A lone tyrosine stands among leucines and acidic side chains on a helical face of rubrerythrin from Geothermobacter hydrogeniphilus. That face is our target, and we approach it with a 79-residue minibinder. None of these binders has been made or tested, so every structure and outcome is a prediction.

Target sequence: MKTLTSEDIILQMVQMELQAMHFYQHAAGCLQDEDARFHFELLADEELEHARSFHALLPSPEAVSFEEMEQAPPQPCDEVDCAALAGFNQLQALEMALRLERKVEQDLRRRCETINDAQARAVLEKNIYSTEGHALLIAEDLERLRSSGTGS

Starting binder: MPLRDFDDLSEEERLAIVREIRRLVEEGVDDDDDELLARLERKFGVTIPKDFFQRQLVILRKRRRRRRRRRRRRRRRRR

Folding the sequences together gives this model.
Amino acid sequence: MKTLTSEDIILQMVQMELQAMHFYQHAAGCLQDEDARFHFELLADEELEHARSFHALLPSPEAVSFEEMEQAPPQPCDEVDCAALAGFNQLQALEMALRLERKVEQDLRRRCETINDAQARAVLEKNIYSTEGHALLIAEDLERLRSSGTGS
Amino acid sequence: MPLRDFDDLSEEERLAIVREIRRLVEEGVDDDDDELLARLERKFGVTIPKDFFQRQLVILRKRRRRRRRRRRRRRRRRR
């Protein structure tokens, strides 16, 4: 059985955050509420910075181009289908965003339990709090839009 | 009075904090960030991580500024 290297684990975290960035870039178009749409645009920028913070943990970051990773099409788990997202109403997009953020938080917390390097743990913990903040504000927007009926 | 740890709050309690931050930002409260944080900590009986609070403020203030700029442009175009 092949075991993941710490470099493989770091690259998995970079990819996870880049996938989140791509999701927010495409999903922003599903939102009619201007505040929620702007929030998704800001979240795309924040997920890019999360990915960059994990990339910096690589043993030789200069040997693995972050720009190439950022520009690569989301593969093979490209769940962002522009046609499918164009069919989402804004509540569906917010619900998917919330599930994504909670999944990312769970994954980061699990990795933090097994990683011993102090620098890596500090980056993980910062990203866990950031991810929790994302989820809470998305949940607040979702509740607001469900209650007001403006989500239609 | 001892303050509760933010990490021990339920999700519903954390959402209430986010809602209150949004309300204060929307009302245009221009208190100093440290005064706002202290006010929230007193209201909820909790120690709120400063980095979490400041990030929420940045996002919510940017959203408010963008909305106000769009409203000004729409009013000028309707005239």
């Amino acid at each position: 059985m092949k075991t993941l290297t710490s470099e493989d684990i770091i690259l998995q975290m970079v990819q996870m955050e880049l996938q989140a960035m791509h999701f927010y870039q495409h999903a922003a178009g599903c939102l009619q509420d201007e505040d929620a749409r702007f929030h998704f645009e800001l979240l795309a920028d924040e997920e890019l910075e999360h990915a960059r913070s994990f990339h910096a943990l690589l043993p030789s970051p200069e040997a693995v181009s972050f720009e190439e990773m950022e520009q690569a099409p989301p593969q093979p788990c490209d769940e962002v289908d522009c046609a499918a997202l164009a069919g989402f109403n804004q509540l569906q997009a917010l619900e998917m965003a919330l599930r994504l953020e909670r999944k990312v938080e769970q994954d980061l917390r699990r990795r933090c339990e097994t990683i011993n390097d102090a620098q890596a743990r500090a980056v993980l913990e910062k990203n866990i709090y950031s991810t929790e903040g994302h989820a809470l504000l998305i949940a607040e927007d979702l509740e607001r839009l469900r209650s007001s009926g403006t989500g239609s | 009075m001892p303050l509760r740890d933010f990490d021990d709050l339920s999700e519903e309690e954390r959402l209430a904090i986010v809602r209150e931050i949004r309300r204060l930002v929307e009302e245009g409260v221009d208190d100093d960030d440290d005064e706002l944080l202290a006010r929230l900590e007193r209201k909820f009986g909790v120690t709120i991580p400063k980095d979490f609070f400041q990030r929420q403020l940045v996002i919510l203030r940017k959203r408010r500024r963008r909305r106000r700029r769009r409203r000004r442009r729409r009013r000028r175009r309707r005239r």

Each step changes the running best, initially this starting binder, and is compared with it.

## Step 1: Position 62

Is binding worse or better with K62P?

Result: Far worse, by prediction. Lys62, in the binder's third helix, rests against target Phe38 and Leu42. With proline, no reliable pose emerges, probably because proline cannot donate the backbone hydrogen bond that a helix needs.

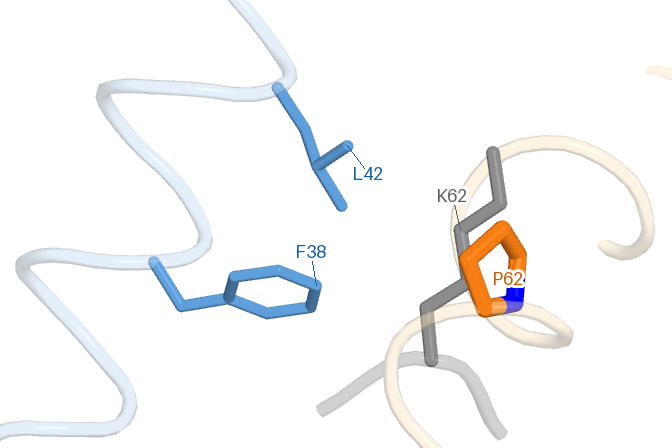
K62P beside target Phe38 and Leu42, with the old side chain gray, the new one orange and target residues blue. Dashes in these pictures mark polar contacts in a single prediction; the text counts only contacts that most of the models share.

## Step 2: Position 52

Is F52Q likely to hurt the interaction?

Result: Yes, the predicted loss is large. Phe52, also in the third helix, covers target Gly133 and Leu136, and the glutamine variant cannot be placed with confidence. Glycine leaves room on a helix surface, which a flat ring probably fills better than a polar amide.

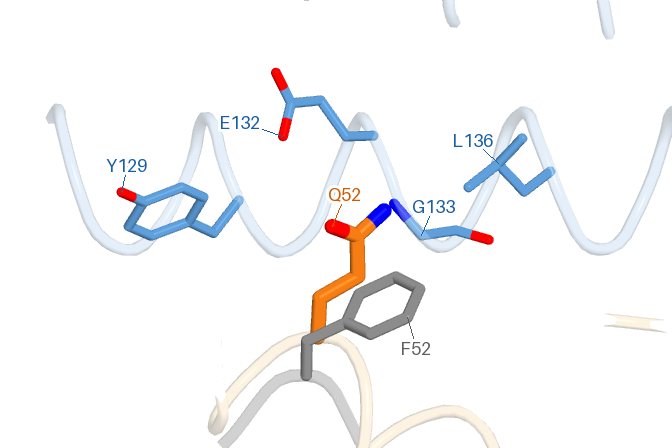
F52Q with target Tyr129, Glu132, Gly133 and Leu136.

## Step 3: Positions 11, 18 and 22

Would skipping E11R/V18A/R22K mean missing a better binder?

Result: No, predicted binding falls sharply, leaving no dependable pose. In the binder's first helix, Glu11 pairs with target Arg102, Val18 touches target Leu136 and Leu137, and Arg22 pairs with target Glu140. Charge reversal or lost hydrophobic bulk could be responsible, but we cannot separate the three changes.

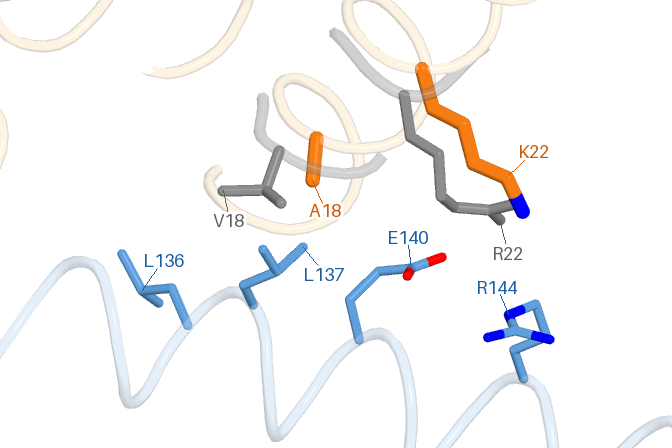
R22K and V18A, laid onto the earlier pose, near target Leu136, Leu137, Glu140 and Arg144.

## Step 4: Positions 62, 63 and 74

Does K62L/R63W/R74K weaken or strengthen binding?

Result: Neither; the prediction is about the same. Binder position 63 trades a salt bridge with target Asp141 for tryptophan packing against target His39, Leu42, Leu43 and Leu137. Leu62 loses steady contact, while Lys74 keeps the bridge to target Glu34. Gains and losses may cancel, and we retain the starting binder.

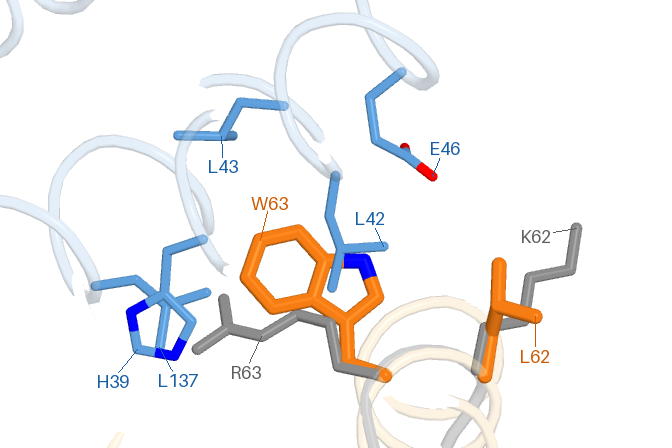
R63W and K62L, with the old binder laid onto the new pose, near target His39, Leu42 and Leu137.

## Step 5: Positions 60, 62 and 66

Should we expect L60Y/K62V/R66T to harm binding?

Result: Yes, predicted binding is far worse, and the pose becomes uncertain. The changes replace Leu60 against target Leu137, Lys62 against target Phe38 and Leu42, and Arg66, which bridges to target Glu41. Tyrosine may crowd the interface, and beta-branched valine and threonine suit helices poorly, but no cause is isolated.

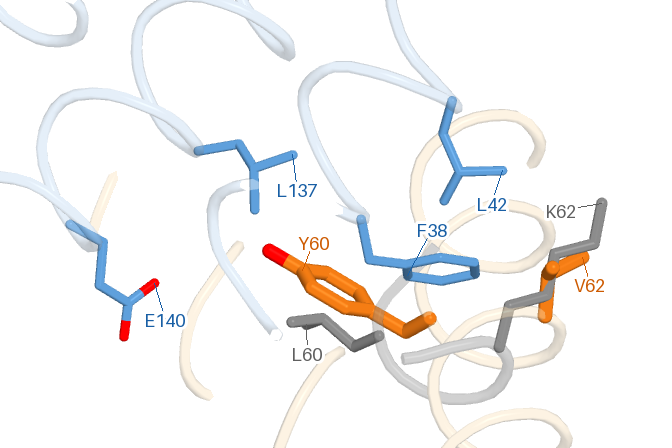
K62V and L60Y with target Phe38, Leu42, Leu137 and Glu140.

## Step 6: Positions 14, 35 and 51

Would we miss a better binder by passing over R14K/E35A/D51E?

Result: Yes, predicted binding improves, and all three changes carry forward. Like the arginine before it, Lys14 pairs with target Glu132 and touches target Leu136. Binder position 35, in the second helix, makes no lasting contact either way. Glu51, longer than aspartate, now reaches target Lys126. That reach may help, though the credit belongs to the trio.

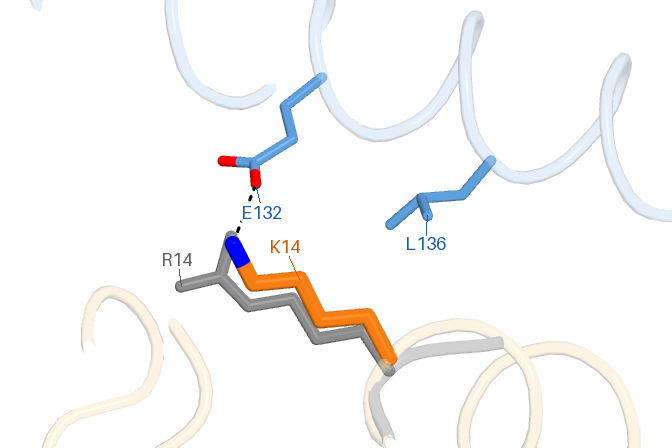
R14K beside target Glu132 and Leu136.

## Step 7: Positions 6, 52 and 60

Is binding better or worse with F6N/F52Y/L60I?

Result: Predicted binding hardly moves, so the running best stands. Binder position 6, in a loop, only grazes the target before and after, and position 60 loses its faint contacts. Tyr52 stays against target Tyr129 and meets Glu132 instead of Gly133 and Leu136. Alongside step 2, this suggests that a ring matters here.

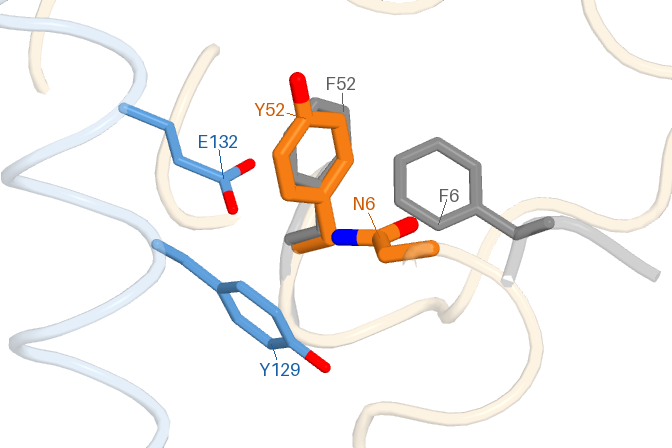
F52Y and F6N, with the old binder laid onto the new pose, beside target Tyr129 and Glu132.

## Step 8: Position 19

Is R19E likely to damage the interaction?

Result: No, predicted binding stays about level, and we keep arginine. The first helix loses a salt bridge to target Glu143 and puts a negative charge near target Glu140. The contacts do not explain this tolerance; perhaps water screens the charges.

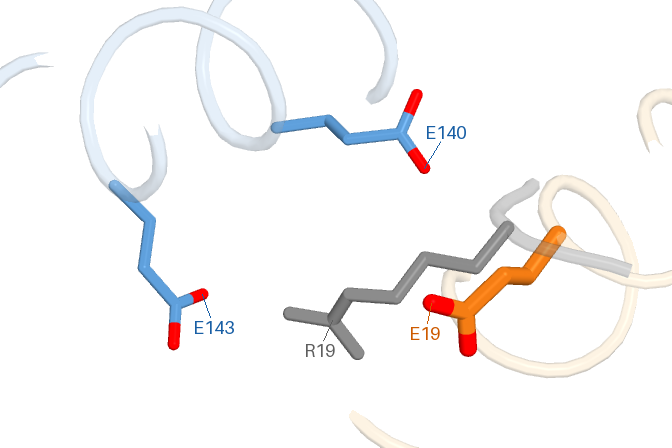
R19E near target Glu140 and Glu143.

## Step 9: Position 63

Would leaving out R63F cost us a better binder?

Result: Yes, it is predicted to bind better and joins the running best. Arg63 lies against target Phe38 and His39, hydrogen-bonding to the histidine. Phenylalanine gives up that bond, keeps both neighbours and adds target Asp35 and Leu42. A ring plausibly suits this largely hydrophobic patch.

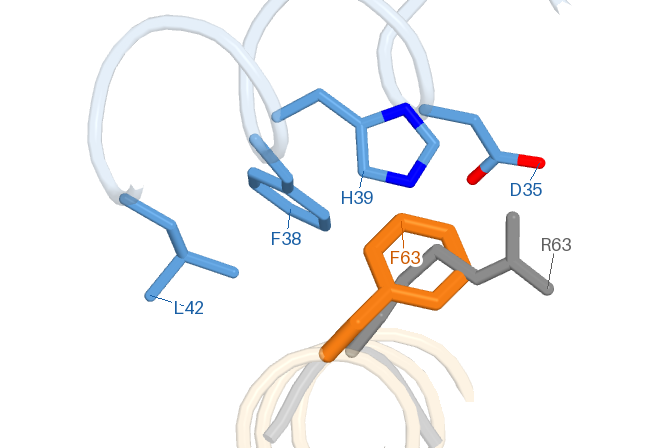
R63F among target Asp35, Phe38, His39 and Leu42.

## Step 10: Positions 15, 19 and 51

Does binding fall or rise with L15F/R19W/E51L?

Result: It falls steeply in the prediction. Binder position 15 shifts from target Leu136 to Glu140, and Trp19 touches Glu140 without arginine's salt bridges. Leu51 meets target Glu125, Lys126 and Tyr129, while binder Asp7 loses its hydrogen bond to that tyrosine. Hydrophobic bulk against charged residues may be a poor trade, though no single change can be blamed.

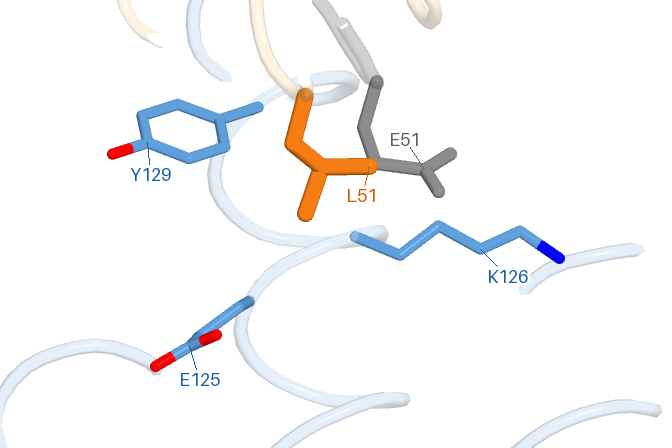
E51L beside target Glu125, Lys126 and Tyr129.

## Step 11: Position 56

Might Q56V hurt the interaction?

Result: No, it is predicted to help, and we carry it forward. Both glutamine and valine sit against target Gly133. With valine, the binder's first helix gains contacts with target Leu136, Leu137 and Ala139, although salt bridges to Glu140 and Glu41 go. A compact nonpolar side chain may let the helices settle closer.

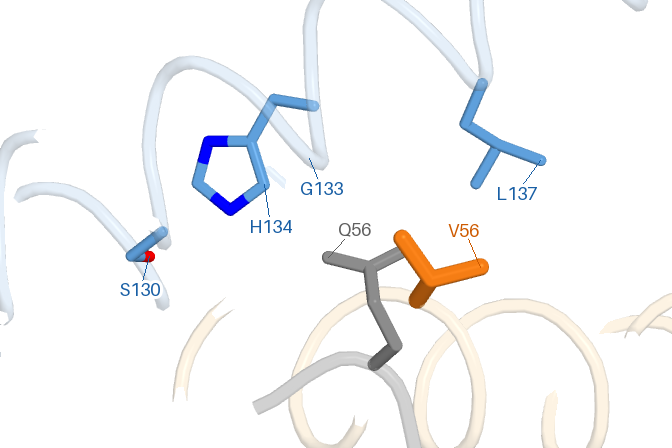
Q56V with target Ser130, Gly133, His134 and Leu137.

## Step 12: Position 18

If we set V18F aside, do we miss a better binder?

Result: No, predicted binding declines. Phenylalanine touches the same target residues as valine: Leu136, Leu137 and Glu140. Meanwhile binder Phe6 and Asp7 stop packing against target Tyr129, and Glu11 leaves target Leu136. The larger ring may wedge the first helix away.

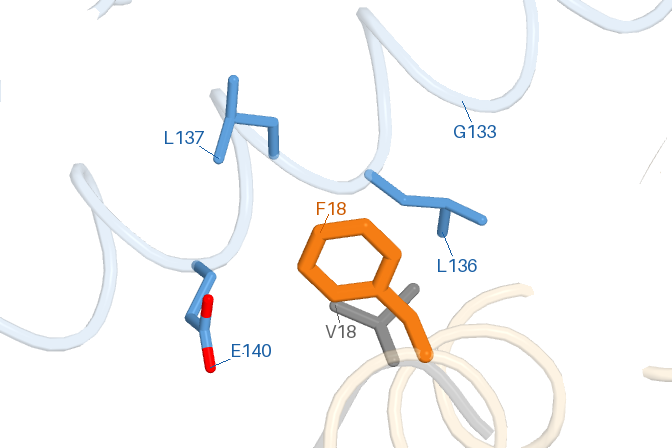
V18F against target Gly133, Leu136, Leu137 and Glu140.

## Step 13: Position 75

Is binding weaker or stronger with R75P?

Result: Neither, by prediction, so arginine stays. Neither side chain holds a contact with the target. Unlike position 62, this spot lies near the third helix's end, beyond the interface, where a kink probably costs little.

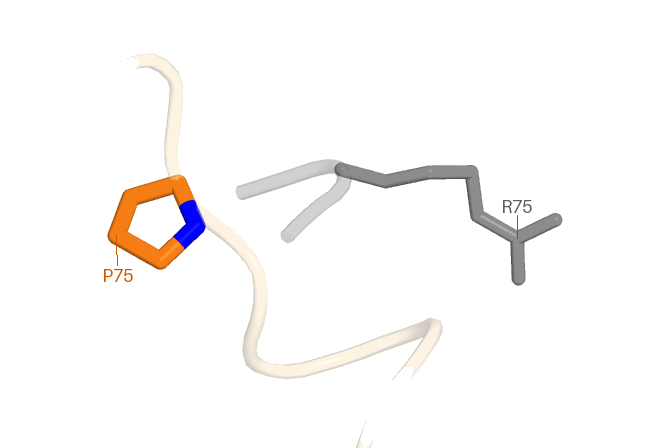
R75P, with the old binder laid onto the new pose and no target residue close enough to draw.

## Step 14: Position 62

Should we expect K62A to weaken binding?

Result: No, the prediction is essentially unchanged, and we keep lysine. Alanine still touches target Leu42 and also meets Phe38. The lysine's charge seems dispensable, which supports reading step 1 as a backbone problem.

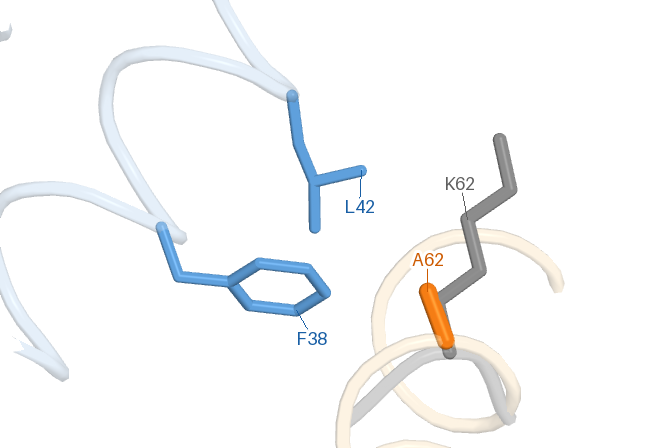
K62A beside target Phe38 and Leu42.

## Step 15: Positions 43, 48 and 61

Would omitting K43E/I48L/R61D forfeit a better binder?

Result: No, predicted binding is similar, and the running best remains. These positions lie in the binder's second helix, a loop and its third helix. None engages the target steadily before or after, which probably explains why even charge reversals pass.

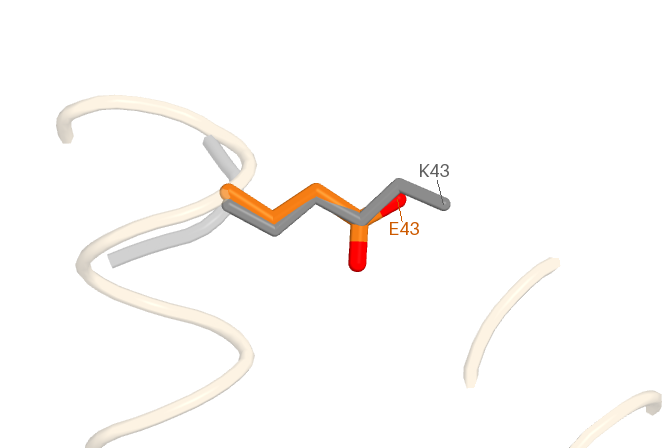
K43E, with no target residue near enough to show.

## Step 16: Positions 43, 62 and 63

Is binding worse or better with K43E/K62A/F63R?

Result: Predicted binding is about the same, so we adopt none of these changes. Binder Glu43 makes no steady contact, and Ala62 stays on target Leu42. Arg63 keeps target Phe38, loses His39 and Leu42, and bridges to Asp141. That bridge may compensate, so phenylalanine's advantage in step 9 could depend on its surroundings.

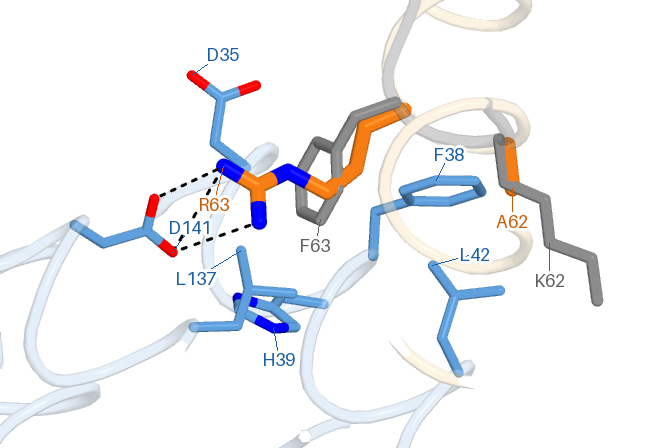
F63R and K62A near target Phe38, His39, Leu42 and Asp141.

## What does this target want?

The overall best comes from step 11 and carries R14K/E35A/D51E/Q56V/R63F. It is predicted to bind far better than the start, with a confidently modelled interface.

Final binder: MPLRDFDDLSEEEKLAIVREIRRLVEEGVDDDDDALLARLERKFGVTIPKEFFQRVLVILRKFRRRRRRRRRRRRRRRR

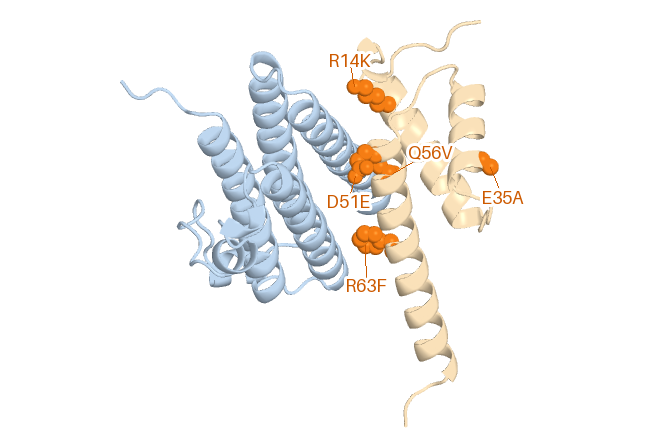
The final complex, with the target pale blue, the binder pale orange and side chains that differ from the start as orange spheres.

The predictions favor a nonpolar core over target Gly133, Leu136 and Leu137: an aromatic ring at binder position 52, compact valines at 18 and 56, and aliphatic side chains at 15, 59 and 60. Phenylalanine at binder position 63 suits target Phe38, His39 and Leu42, although arginine can serve in some settings.

Around that core, the preferred model has binder Asp7 hydrogen-bonded to target Tyr129, Glu11 paired with target Arg102, and Glu51 against target Lys126. Binder Lys14, Arg22, Arg55, Arg66 and Arg70 meet the target's acids, though most of these pairings are not examined singly. Positions 19 and 62 can do without their positive charge.

The predictions argue against proline within the contacting stretch of helix, glutamine in place of the ring at 52, and a bulky ring at 18. They also disfavor loading positions 15, 19 and 51 with hydrophobic replacements all at once.